# Fitting an antibody around a tyrosine of a DUF29 protein

A tyrosine on a helix of a DUF29 family protein from Microcystis sits at the centre of this binding site, surrounded by side chains from both halves of an antibody Fv. Its ring offers a broad surface for packing, and its hydroxyl can form hydrogen bonds.

Target sequence: MQSRKLSFLIQLLSHLLLYAYWNHPYYLPHWTDEIDNFRLELSLLFRSQVIYNHALERFGYCYQKALGKASRKSGLTLPVDCPWTIEKILDEDSLPG

Starting Fv: VH: QVQLVQSGAEVKKPGASVKVSCKASGYTSTKYLINWMRQAPGQGLEWMGWIDSVKDLTTYADKFQGRVTFTLDTSISTAYMELSRLRSDDTAVYYCARPVFIPEDDYVVIAIWGQGTLVTVSS VL: DVVMTQSPLSLPVTLGQPASISCRSSQSLVDAQGRNPLHWYLQKPGQSPQLLIYLASKRFSGVPDRFSGSGSGTDFTLKISRVEAEDVGVYYCMQLIDLRPTFGQGTKLEIK

A model of the two together, with the target as the first chain:
């Protein structure tokens, strides 16, 4: 199995956590742009079923990395378990509230 | 580059209202937060509040609460500040400004300012 | 609200000489990440403010290296190592520890 970079998934999850829970108005425009960009990149990568299946297998790992990043940036206690499904986070019409 | 272009100077009588526009150009996104400041002649800068298009949040400085209203028209990338019941001490240059993201520091700071709009309130 | 106090309010300087401006906040500006959201702006005559220094000490893009910032907590300083004619204007410190920025009174820098 080829080594894969999961960085776009980790970054998407991190930005969704910040958007949903830190809710810092000065950052919201930036986070929204970044979420859109990461979703686009992932849609292109996930044309490959192999890459998509690897992301599913590593979803828990990606969330834990994203949780660490978002917690350090915000100083907040964030959900231990991912509050979203992979389908929800990839839905370009969806932003958490 | 992102620019903020404000509407032209206005002369108003006491008791009237004024509405200043702030149009953004060069944006890569339709989402933004706009701060409003003012500066009376020979005086310092004073924050009036901000408005956000992402979650439709608005904050006003206590001094202006009840007299100022911020609105956005995202279809034309334009923010508005309306100040009512004008007094002579509302004579000032009014500025819009927005944060910029600095990737090197993962930080946002107010860095882009409009050219300013002089509002003169006189009898 | 956080009160920002600048000194001096008027600063006449001979060309080529150093200048120093002080800014003090009524409360600590250390954020949750240990940073100091204290920023310096220059308003040149007839212009809108421009950002010089952010996070107390970091130079914004395009700002000459003769400008430097220092300080932490409540006490901050802007220094110009050698004042040039284009440095004339009013300097403001501004805090952004919360979402409600406040400015110092301004320091008018003039060439003697």
């Amino acid at each position: 199995m080829q080594s894969r970079k999961l960085s776009f998934l980790i970054q998407l999850l991190s930005h969704l956590l910040l958007y949903a829970y830190w809710n810092h108005p000065y950052y919201l425009p930036h986070w929204t742009d970044e979420i859109d960009n990461f979703r686009l990149e992932l849609s292109l990568l996930f044309r490959s079923q192999v890459i998509y299946n690897h992301a599913l297998e590593r979803f828990g790992y990606c969330y834990q990395k994203a949780l660490g990043k978002a917690s350090r940036k915000s100083g907040l206690t964030l959900p231990v378990d991912c509050p979203w499904t992979i389908e929800k986070i990839l839905d370009e019409d969806s932003l958490p509230g | 580059q992102v620019q903020l272009v404000q509407s032209g100077a206005e002369v108003k009588k006491p008791g009237a209202s004024v509405k200043v526009s702030c149009k953004a150009s060069g944006y890569t996104s339709t989402k933004y937060l706009i701060n409003w400041m003012r500066q009376a002649p020979g005086q310092g800068l004073e924050w009036m509040g901000w408005i956000d298009s992402v979650k439709d949040l608005t904050t006003y400085a206590d001094k202006f609460q009840g007299r100022v209203t911020f609105t956005l028209d995202t279809s034309i990338s334009t923010a508005y500040m309306e100040l009512s019941r004008l007094r002579s001490d509302d004579t000032a240059v009014y500025y819009c400004a927005r944060p910029v993201f600095i990737p090197e520091d993962d930080y946002v700071v107010i860095a882009i300012w409009g050219q300013g709009t002089l509002v003169t309130v006189s009898s | 609200d956080v009160v920002m106090t600048q000194s001096p309010l008027s600063l006449p300087v001979t060309l080529g000489q150093p200048a120093s401006i002080s800014c003090r906040s009524s409360q600590s500006l250390v954020d949750a990440q240990g940073r100091n959201p204290l920023h310096w702006y220059l308003q040149k005559p007839g212009q809108s403010p421009q950002l010089l220094i952010y996070l107390a000490s970091k130079r914004f893009s395009g700002v000459p290296d003769r400008f430097s910032g220092s300080g932490s907590g409540t006490d901050f300083t802007l220094k110009i190592s050698r004042v040039e004619a284009e440095d004339v204007g009013v300097y403001y410190c501004m805090q952004l520890i919360d979402l409600r920025p406040t400015f110092g009174q301004g320091t008018k820098l003039e060439i003697k």

Numbering runs sequentially along each chain and follows no antibody scheme. Every structure and every effect on binding described here is computed, and none is measured.

The tyrosine is target Tyr26. In the starting design, heavy Leu33, Trp50, Pro99, Val108 and Ile110 pack around it with light Leu96 and Leu99, while heavy Asn35 hydrogen-bonds to it. Farther out, heavy Lys55 meets target Tyr19 and Asn23, and heavy Asp106 pairs with target Lys73. Each mutant is made from, and compared with, the best design so far, called the incumbent.

## 1. Heavy p.Val108His

This CDR-H3 substitution makes the Fv far less likely to bind, by the model. Heavy Val108 rests against target Tyr26 and Tyr27, whereas the histidine mutant cannot be placed reliably. A larger, polar ring probably fits poorly in a space suited to a compact hydrophobic group.

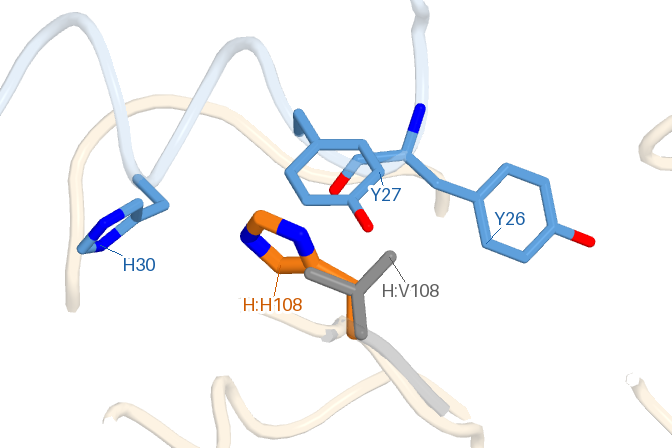
Heavy p.Val108His is laid onto the incumbent's pose, with the old side chain gray, the new one orange, and target Tyr26, Tyr27 and His30 blue. Throughout, dashed lines are the polar contacts of just the one model drawn; only those that persist from model to model count as bonds in the text.

## 2. Heavy p.Lys55Phe

With phenylalanine at this CDR-H2 position, the modelled interaction gets much weaker. Heavy Lys55 lies along target Tyr19, Asn23 and Leu28, hydrogen-bonding to Asn23 and the Tyr19 backbone. The mutant has no dependable pose to inspect, but a rigid ring with no hydrogen-bond donor is unlikely to replace those links.

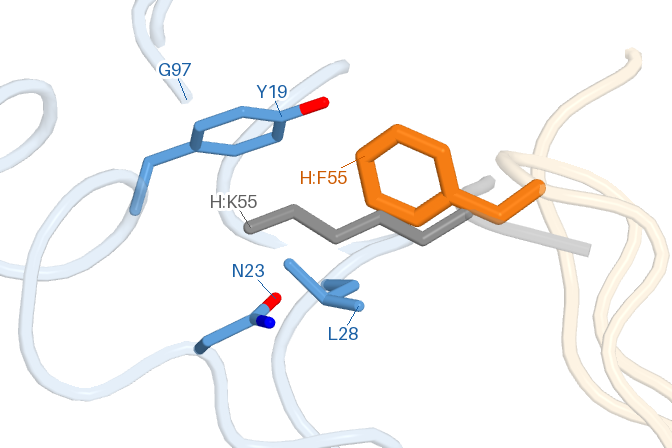
Heavy p.Lys55Phe is shown with target Tyr19, Asn23, Leu28 and Gly97.

## 3. Heavy p.Phe101Thr

Threonine here in CDR-H3 weakens the modelled interaction. Like the phenylalanine, it touches target His30, though elsewhere heavy Ser29 loses its hydrogen bond to target Asp33. A small side chain may cover the histidine less well than an aromatic ring does.

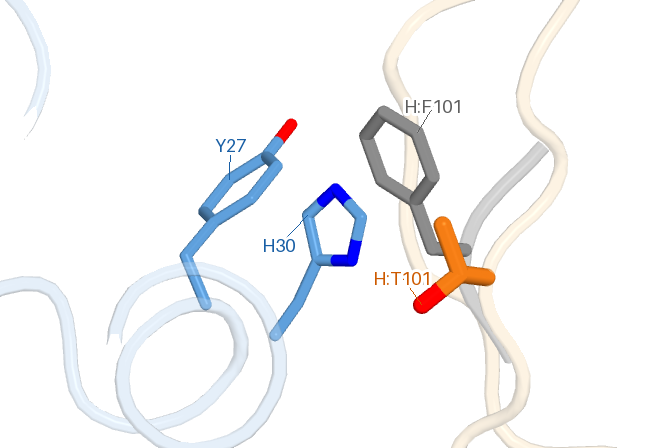
Heavy p.Phe101Thr appears beside target Tyr27 and His30.

## 4. Heavy p.Lys55Arg

The arginine mutant is about as likely to bind as the incumbent, by the model. It reproduces lysine's packing and its hydrogen bonds to target Asn23 and the Tyr19 backbone. Either long, positively charged donor seems to serve, and with no gain, lysine stays.

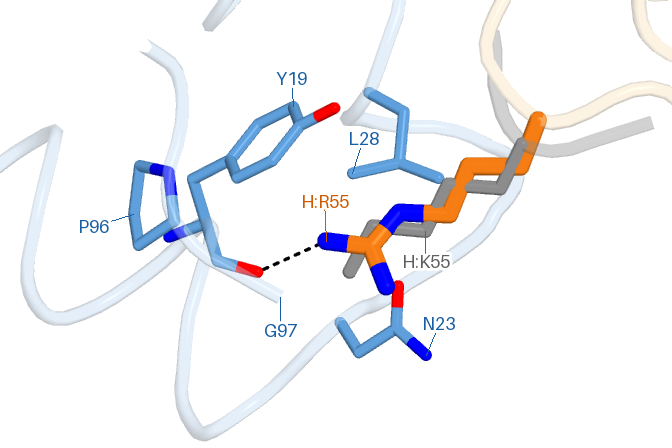
Heavy p.Lys55Arg is drawn among target Tyr19, Asn23, Leu28, Pro96 and Gly97.

## 5. Heavy p.Leu57Trp and p.Pro99Leu

Together these substitutions leave the modelled interaction essentially unchanged, and neither is kept. In CDR-H2, heavy Leu57 only grazes target Pro25, while tryptophan packs against Pro25 and Leu28. In CDR-H3, leucine takes over proline's contact with target Tyr26.

Meanwhile, heavy Lys55 loses its hydrogen bond to target Tyr19 and its packing against Asn23, and heavy Ile110 leaves target Tyr26. Gains and losses may cancel.

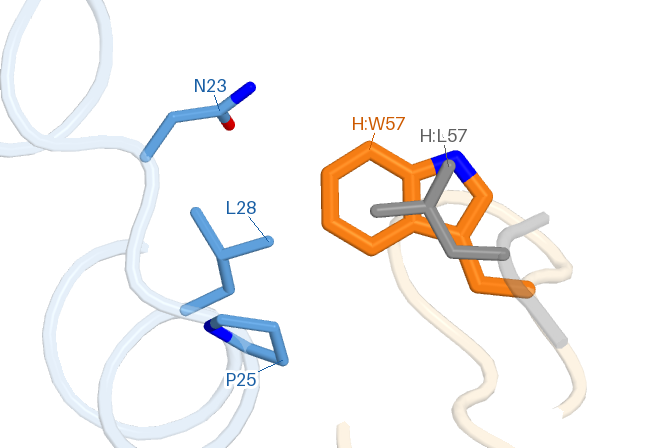
Heavy p.Leu57Trp is shown with target Asn23, Pro25 and Leu28.

## 6. Heavy p.Leu33Trp

By the model, tryptophan at this CDR-H1 position makes binding far less likely. Heavy Leu33 sits against target Pro25 and Tyr26, and no trustworthy arrangement emerges for the mutant. The indole is probably too bulky for the centre of the interface.

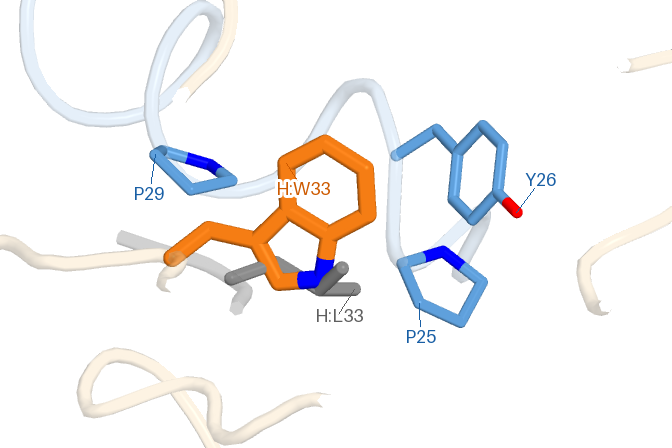
Heavy p.Leu33Trp appears with target Pro25, Tyr26 and Pro29.

## 7. Heavy p.Asn35Val

The modelled interaction holds about steady with valine here in CDR-H1, so asparagine remains. Packing replaces the hydrogen bond to target Tyr26, suggesting that this bond is dispensable.

Elsewhere, heavy Lys31 gains a salt bridge to target Asp36, and the light Leu99 backbone bonds to target Tyr26. Against that, light Arg35 approaches the like-charged target Lys73, and hydrogen bonds from heavy Ser29 to target Asp33 and from the heavy Asp106 backbone to target Tyr27 disappear.

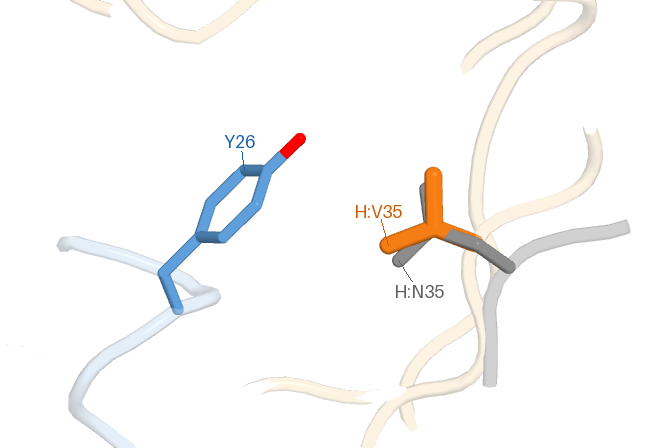
Heavy p.Asn35Val is drawn next to target Tyr26.

## 8. Heavy p.Phe101Thr and p.Tyr107Phe

This CDR-H3 double mutant is less likely to bind, by the model. Heavy residue 101 still contacts target His30, and either ring at heavy 107 merely brushes target Tyr27. Heavy Asn35 gains packing against target Tyr26, while the heavy Asp106 backbone loses its bond to target Tyr27. Threonine is already unfavorable alone in mutant 3, and the second substitution evidently does not rescue it.

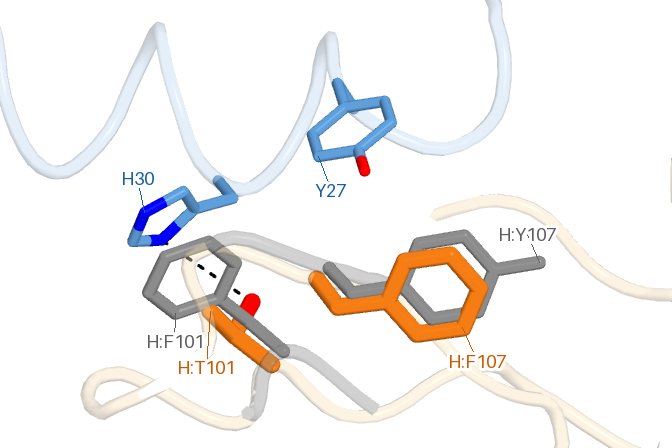
Heavy p.Phe101Thr and p.Tyr107Phe are shown with target Tyr27 and His30.

## 9. Heavy p.Val54Trp and p.Ile110Val

The modelled interaction gets weaker with this pair. In CDR-H2, tryptophan keeps valine's contacts with target Tyr19, Leu28 and Pro29 and adds Pro25. In CDR-H3, the shortened residue 110 still reaches target Tyr26.

However, heavy Lys31 comes off target Pro29, heavy Trp50 comes off target Tyr26, and heavy Ser29 no longer bonds to target Asp33. Added bulk may displace these neighbours, although the two substitutions cannot be judged separately.

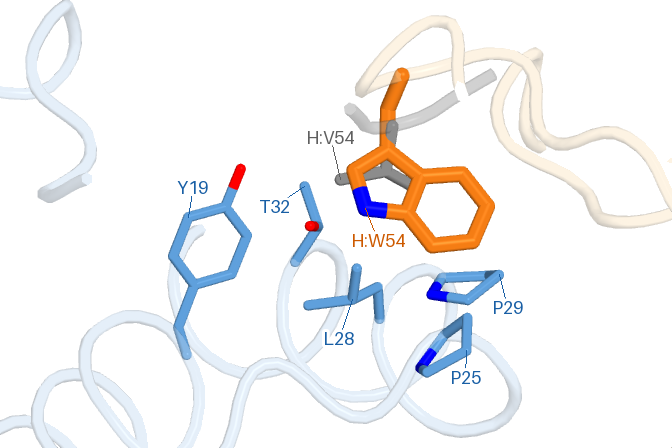
Heavy p.Val54Trp appears among target Tyr19, Pro25, Leu28, Pro29 and Thr32.

## 10. Light p.Leu99Thr

Threonine in CDR-L3 strengthens the modelled interaction, and this mutant becomes the incumbent. Leucine packs against target His24, Pro25 and Tyr26. Threonine gives up His24, keeps the others, and hydrogen-bonds to Tyr26 through its backbone.

The smaller side chain may let the loop settle against the tyrosine. That bond need not be the whole explanation, since it also forms in mutant 7 without net benefit. As in that mutant, light Arg35 nears target Lys73, and heavy Asp106 loses its backbone bond to target Tyr27.

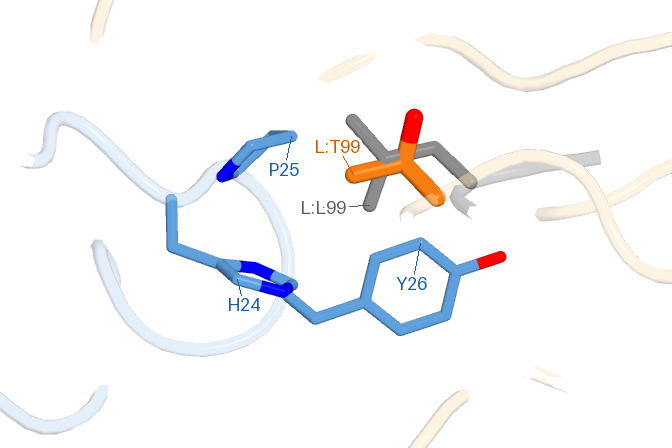
Light p.Leu99Thr is drawn with target His24, Pro25 and Tyr26.

## 11. Heavy p.Lys55Ile

Isoleucine leaves the Fv less likely to bind, by the model. Only the packing against target Leu28 survives, and lysine's contacts with target Tyr19 and Asn23 vanish, hydrogen bonds included. Taken with phenylalanine and arginine, this suggests that the position needs both reach and a donor at its tip.

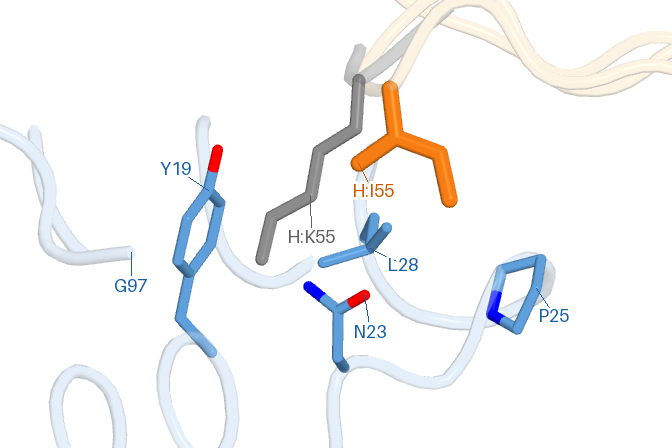
Heavy p.Lys55Ile is shown with target Tyr19, Asn23, Pro25, Leu28 and Gly97.

## 12. Heavy p.Asn35Tyr

A much weaker modelled interaction follows from this substitution. Asparagine hydrogen-bonds to target Tyr26, but the mutant's placement is too uncertain to assign contacts. Because valine is tolerated here, size seems to matter more than polarity, and a new ring probably crowds the target's own.

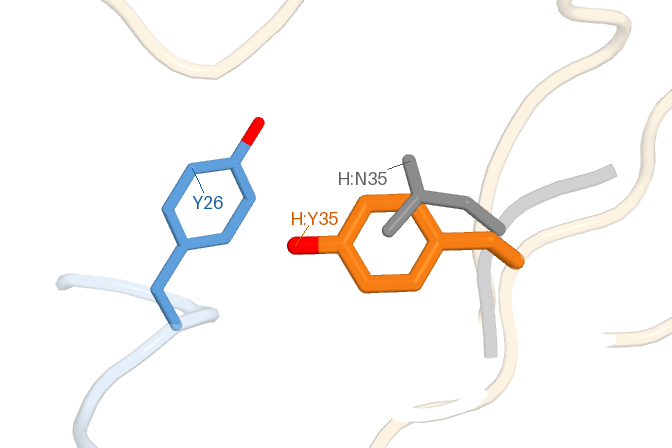
Heavy p.Asn35Tyr appears beside target Tyr26.

## 13. Heavy p.Leu57Gln and p.Phe101Tyr

By the model, this double mutant is more likely to bind, and both substitutions join the incumbent. Heavy residue 57 scarcely reaches target Asn23, before or after. Heavy Tyr101 preserves the aromatic packing against target His30 and adds a hydrogen bond to it. That bond could help, as could a polar glutamine at the rim, but neither substitution is tested alone.

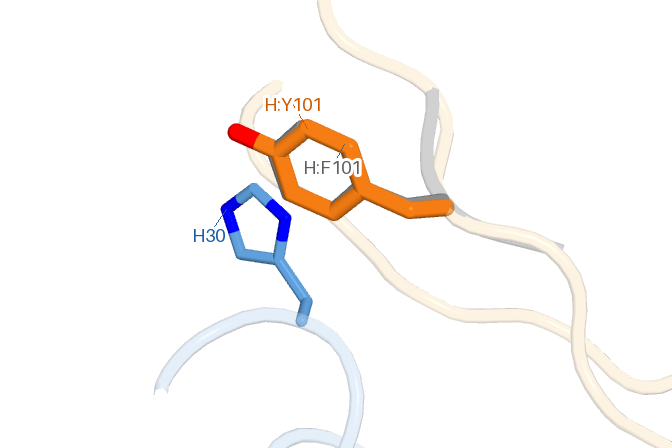
Heavy p.Phe101Tyr is drawn with target His30.

## 14. Heavy p.Trp50Tyr

Exchanging these CDR-H2 aromatics makes no appreciable difference to the modelled interaction, and tryptophan stays. Both rings lie against target Pro25 and Tyr26, so either appears adequate. Heavy Asn35 gains packing against target Tyr26 and heavy Gln57 bonds to target Asn23, yet the added contacts bring no advantage.

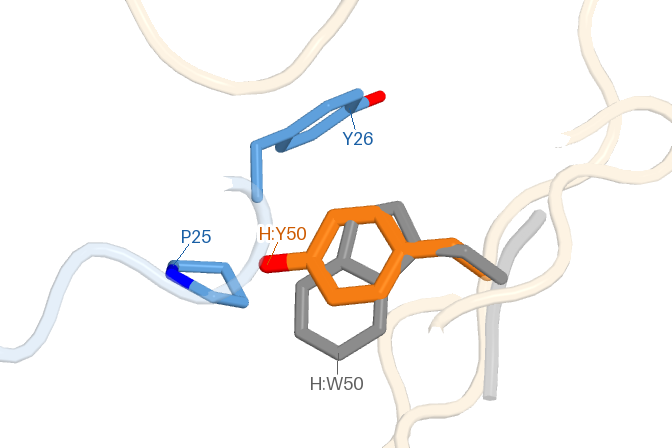
Heavy p.Trp50Tyr is shown beside target Pro25 and Tyr26.

## 15. Light p.Gln33Glu

With glutamate in CDR-L1, the modelled interaction gets stronger, giving a new incumbent. Glutamine packs against target Lys73 and hydrogen-bonds to its backbone. Glutamate keeps the packing and trades that bond for a salt bridge. A negative charge plausibly suits a spot where target Lys73 and light Arg35 bring positive charges close together.

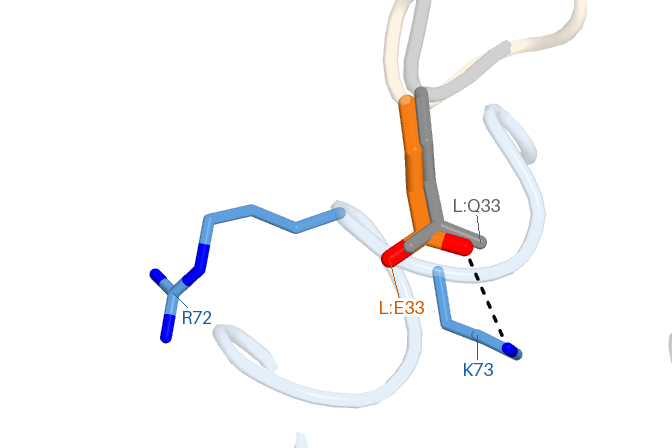
Light p.Gln33Glu appears with target Arg72 and Lys73.

## 16. Heavy p.Leu33Ile

Binding is about equally likely with isoleucine, by the model, so leucine is retained. Both isomers contact target Pro25 and Tyr26. Nearby, heavy Gln57 gains a hydrogen bond to target Asn23, and light Thr99 touches target His24. Set against the tryptophan mutant, this suggests room for different branching but little extra volume.

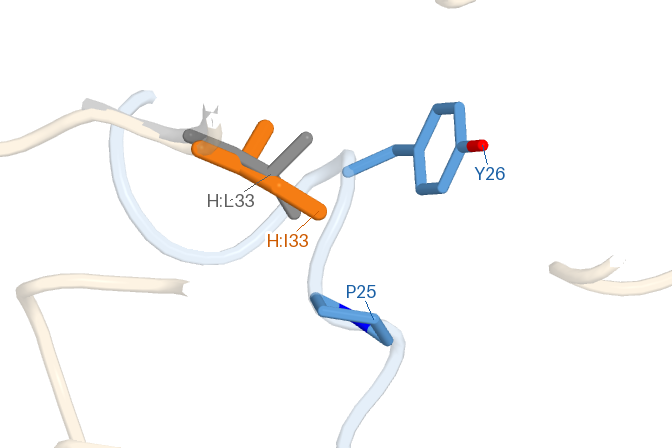
Heavy p.Leu33Ile is drawn next to target Pro25 and Tyr26.

## 17. Heavy p.Val54Tyr

Tyrosine here weakens the modelled interaction and is not kept. It retains valine's contacts with target Leu28 and Pro29 but exchanges Tyr19 for Thr32. Heavy Lys31 loses its packing against target Pro29 and Thr32, and heavy Trp50 parts from target Tyr26. Similar losses accompany tryptophan in mutant 9, so a large ring probably pushes neighbouring residues off the target.

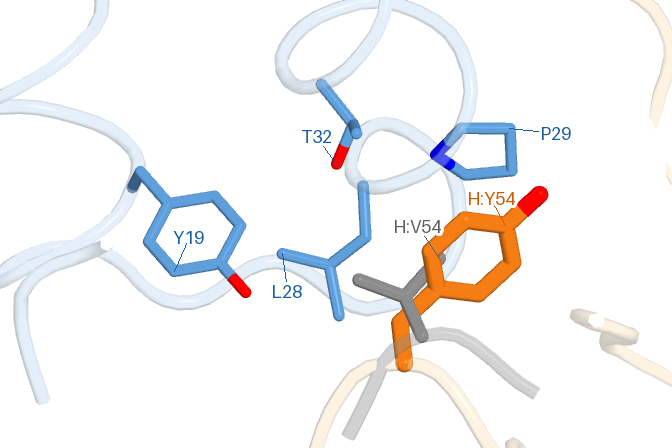
Heavy p.Val54Tyr is shown among target Tyr19, Leu28, Pro29 and Thr32.

## The resulting Fv

The best design is mutant 15, carrying heavy p.Leu57Gln and p.Phe101Tyr with light p.Gln33Glu and p.Leu99Thr. By the model, it is far more likely to bind than the starting Fv, and its interface is predicted with confidence.

Final Fv: VH: QVQLVQSGAEVKKPGASVKVSCKASGYTSTKYLINWMRQAPGQGLEWMGWIDSVKDQTTYADKFQGRVTFTLDTSISTAYMELSRLRSDDTAVYYCARPVYIPEDDYVVIAIWGQGTLVTVSS VL: DVVMTQSPLSLPVTLGQPASISCRSSQSLVDAEGRNPLHWYLQKPGQSPQLLIYLASKRFSGVPDRFSGSGSGTDFTLKISRVEAEDVGVYYCMQLIDTRPTFGQGTKLEIK

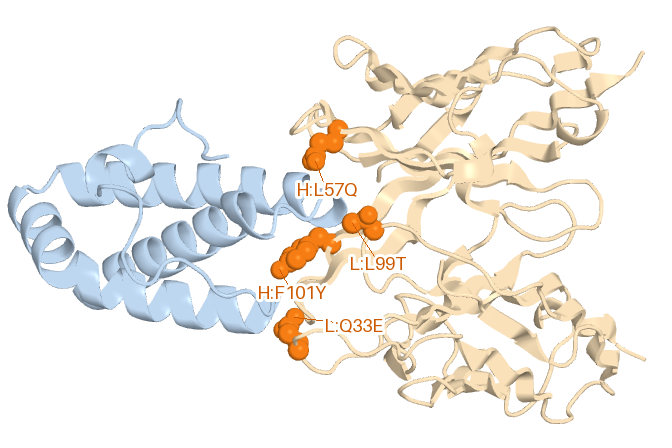
The whole final complex has the target in pale blue and the Fv in pale orange, with side chains that differ from the start as orange spheres.

## What this target wants

The predictions favor a close-fitting enclosure for target Pro25 and Tyr26. That means a medium aliphatic residue at heavy 33, a small residue at heavy 35, an aromatic at heavy 50, valine at heavy 108 and threonine at light 99.

Around this core, they favor matched polar partners. Heavy 55 does best with lysine or arginine reaching target Tyr19 and Asn23. Heavy 101 prefers an aromatic against target His30, with tyrosine favored in combination with heavy Gln57. Target Lys73 suits acidic partners, with light Glu33 joining heavy Asp106. Heavy Lys31 also pairs with target Asp33 and Asp36 in the final model, though no mutant tests that position.

The predictions argue against hydrophobic replacements at heavy 55, threonine at heavy 101 and large rings at heavy 54. In the core, they strongly disfavor bulky rings at heavy 33, 35 and 108, where the target's tyrosine appears to need the space.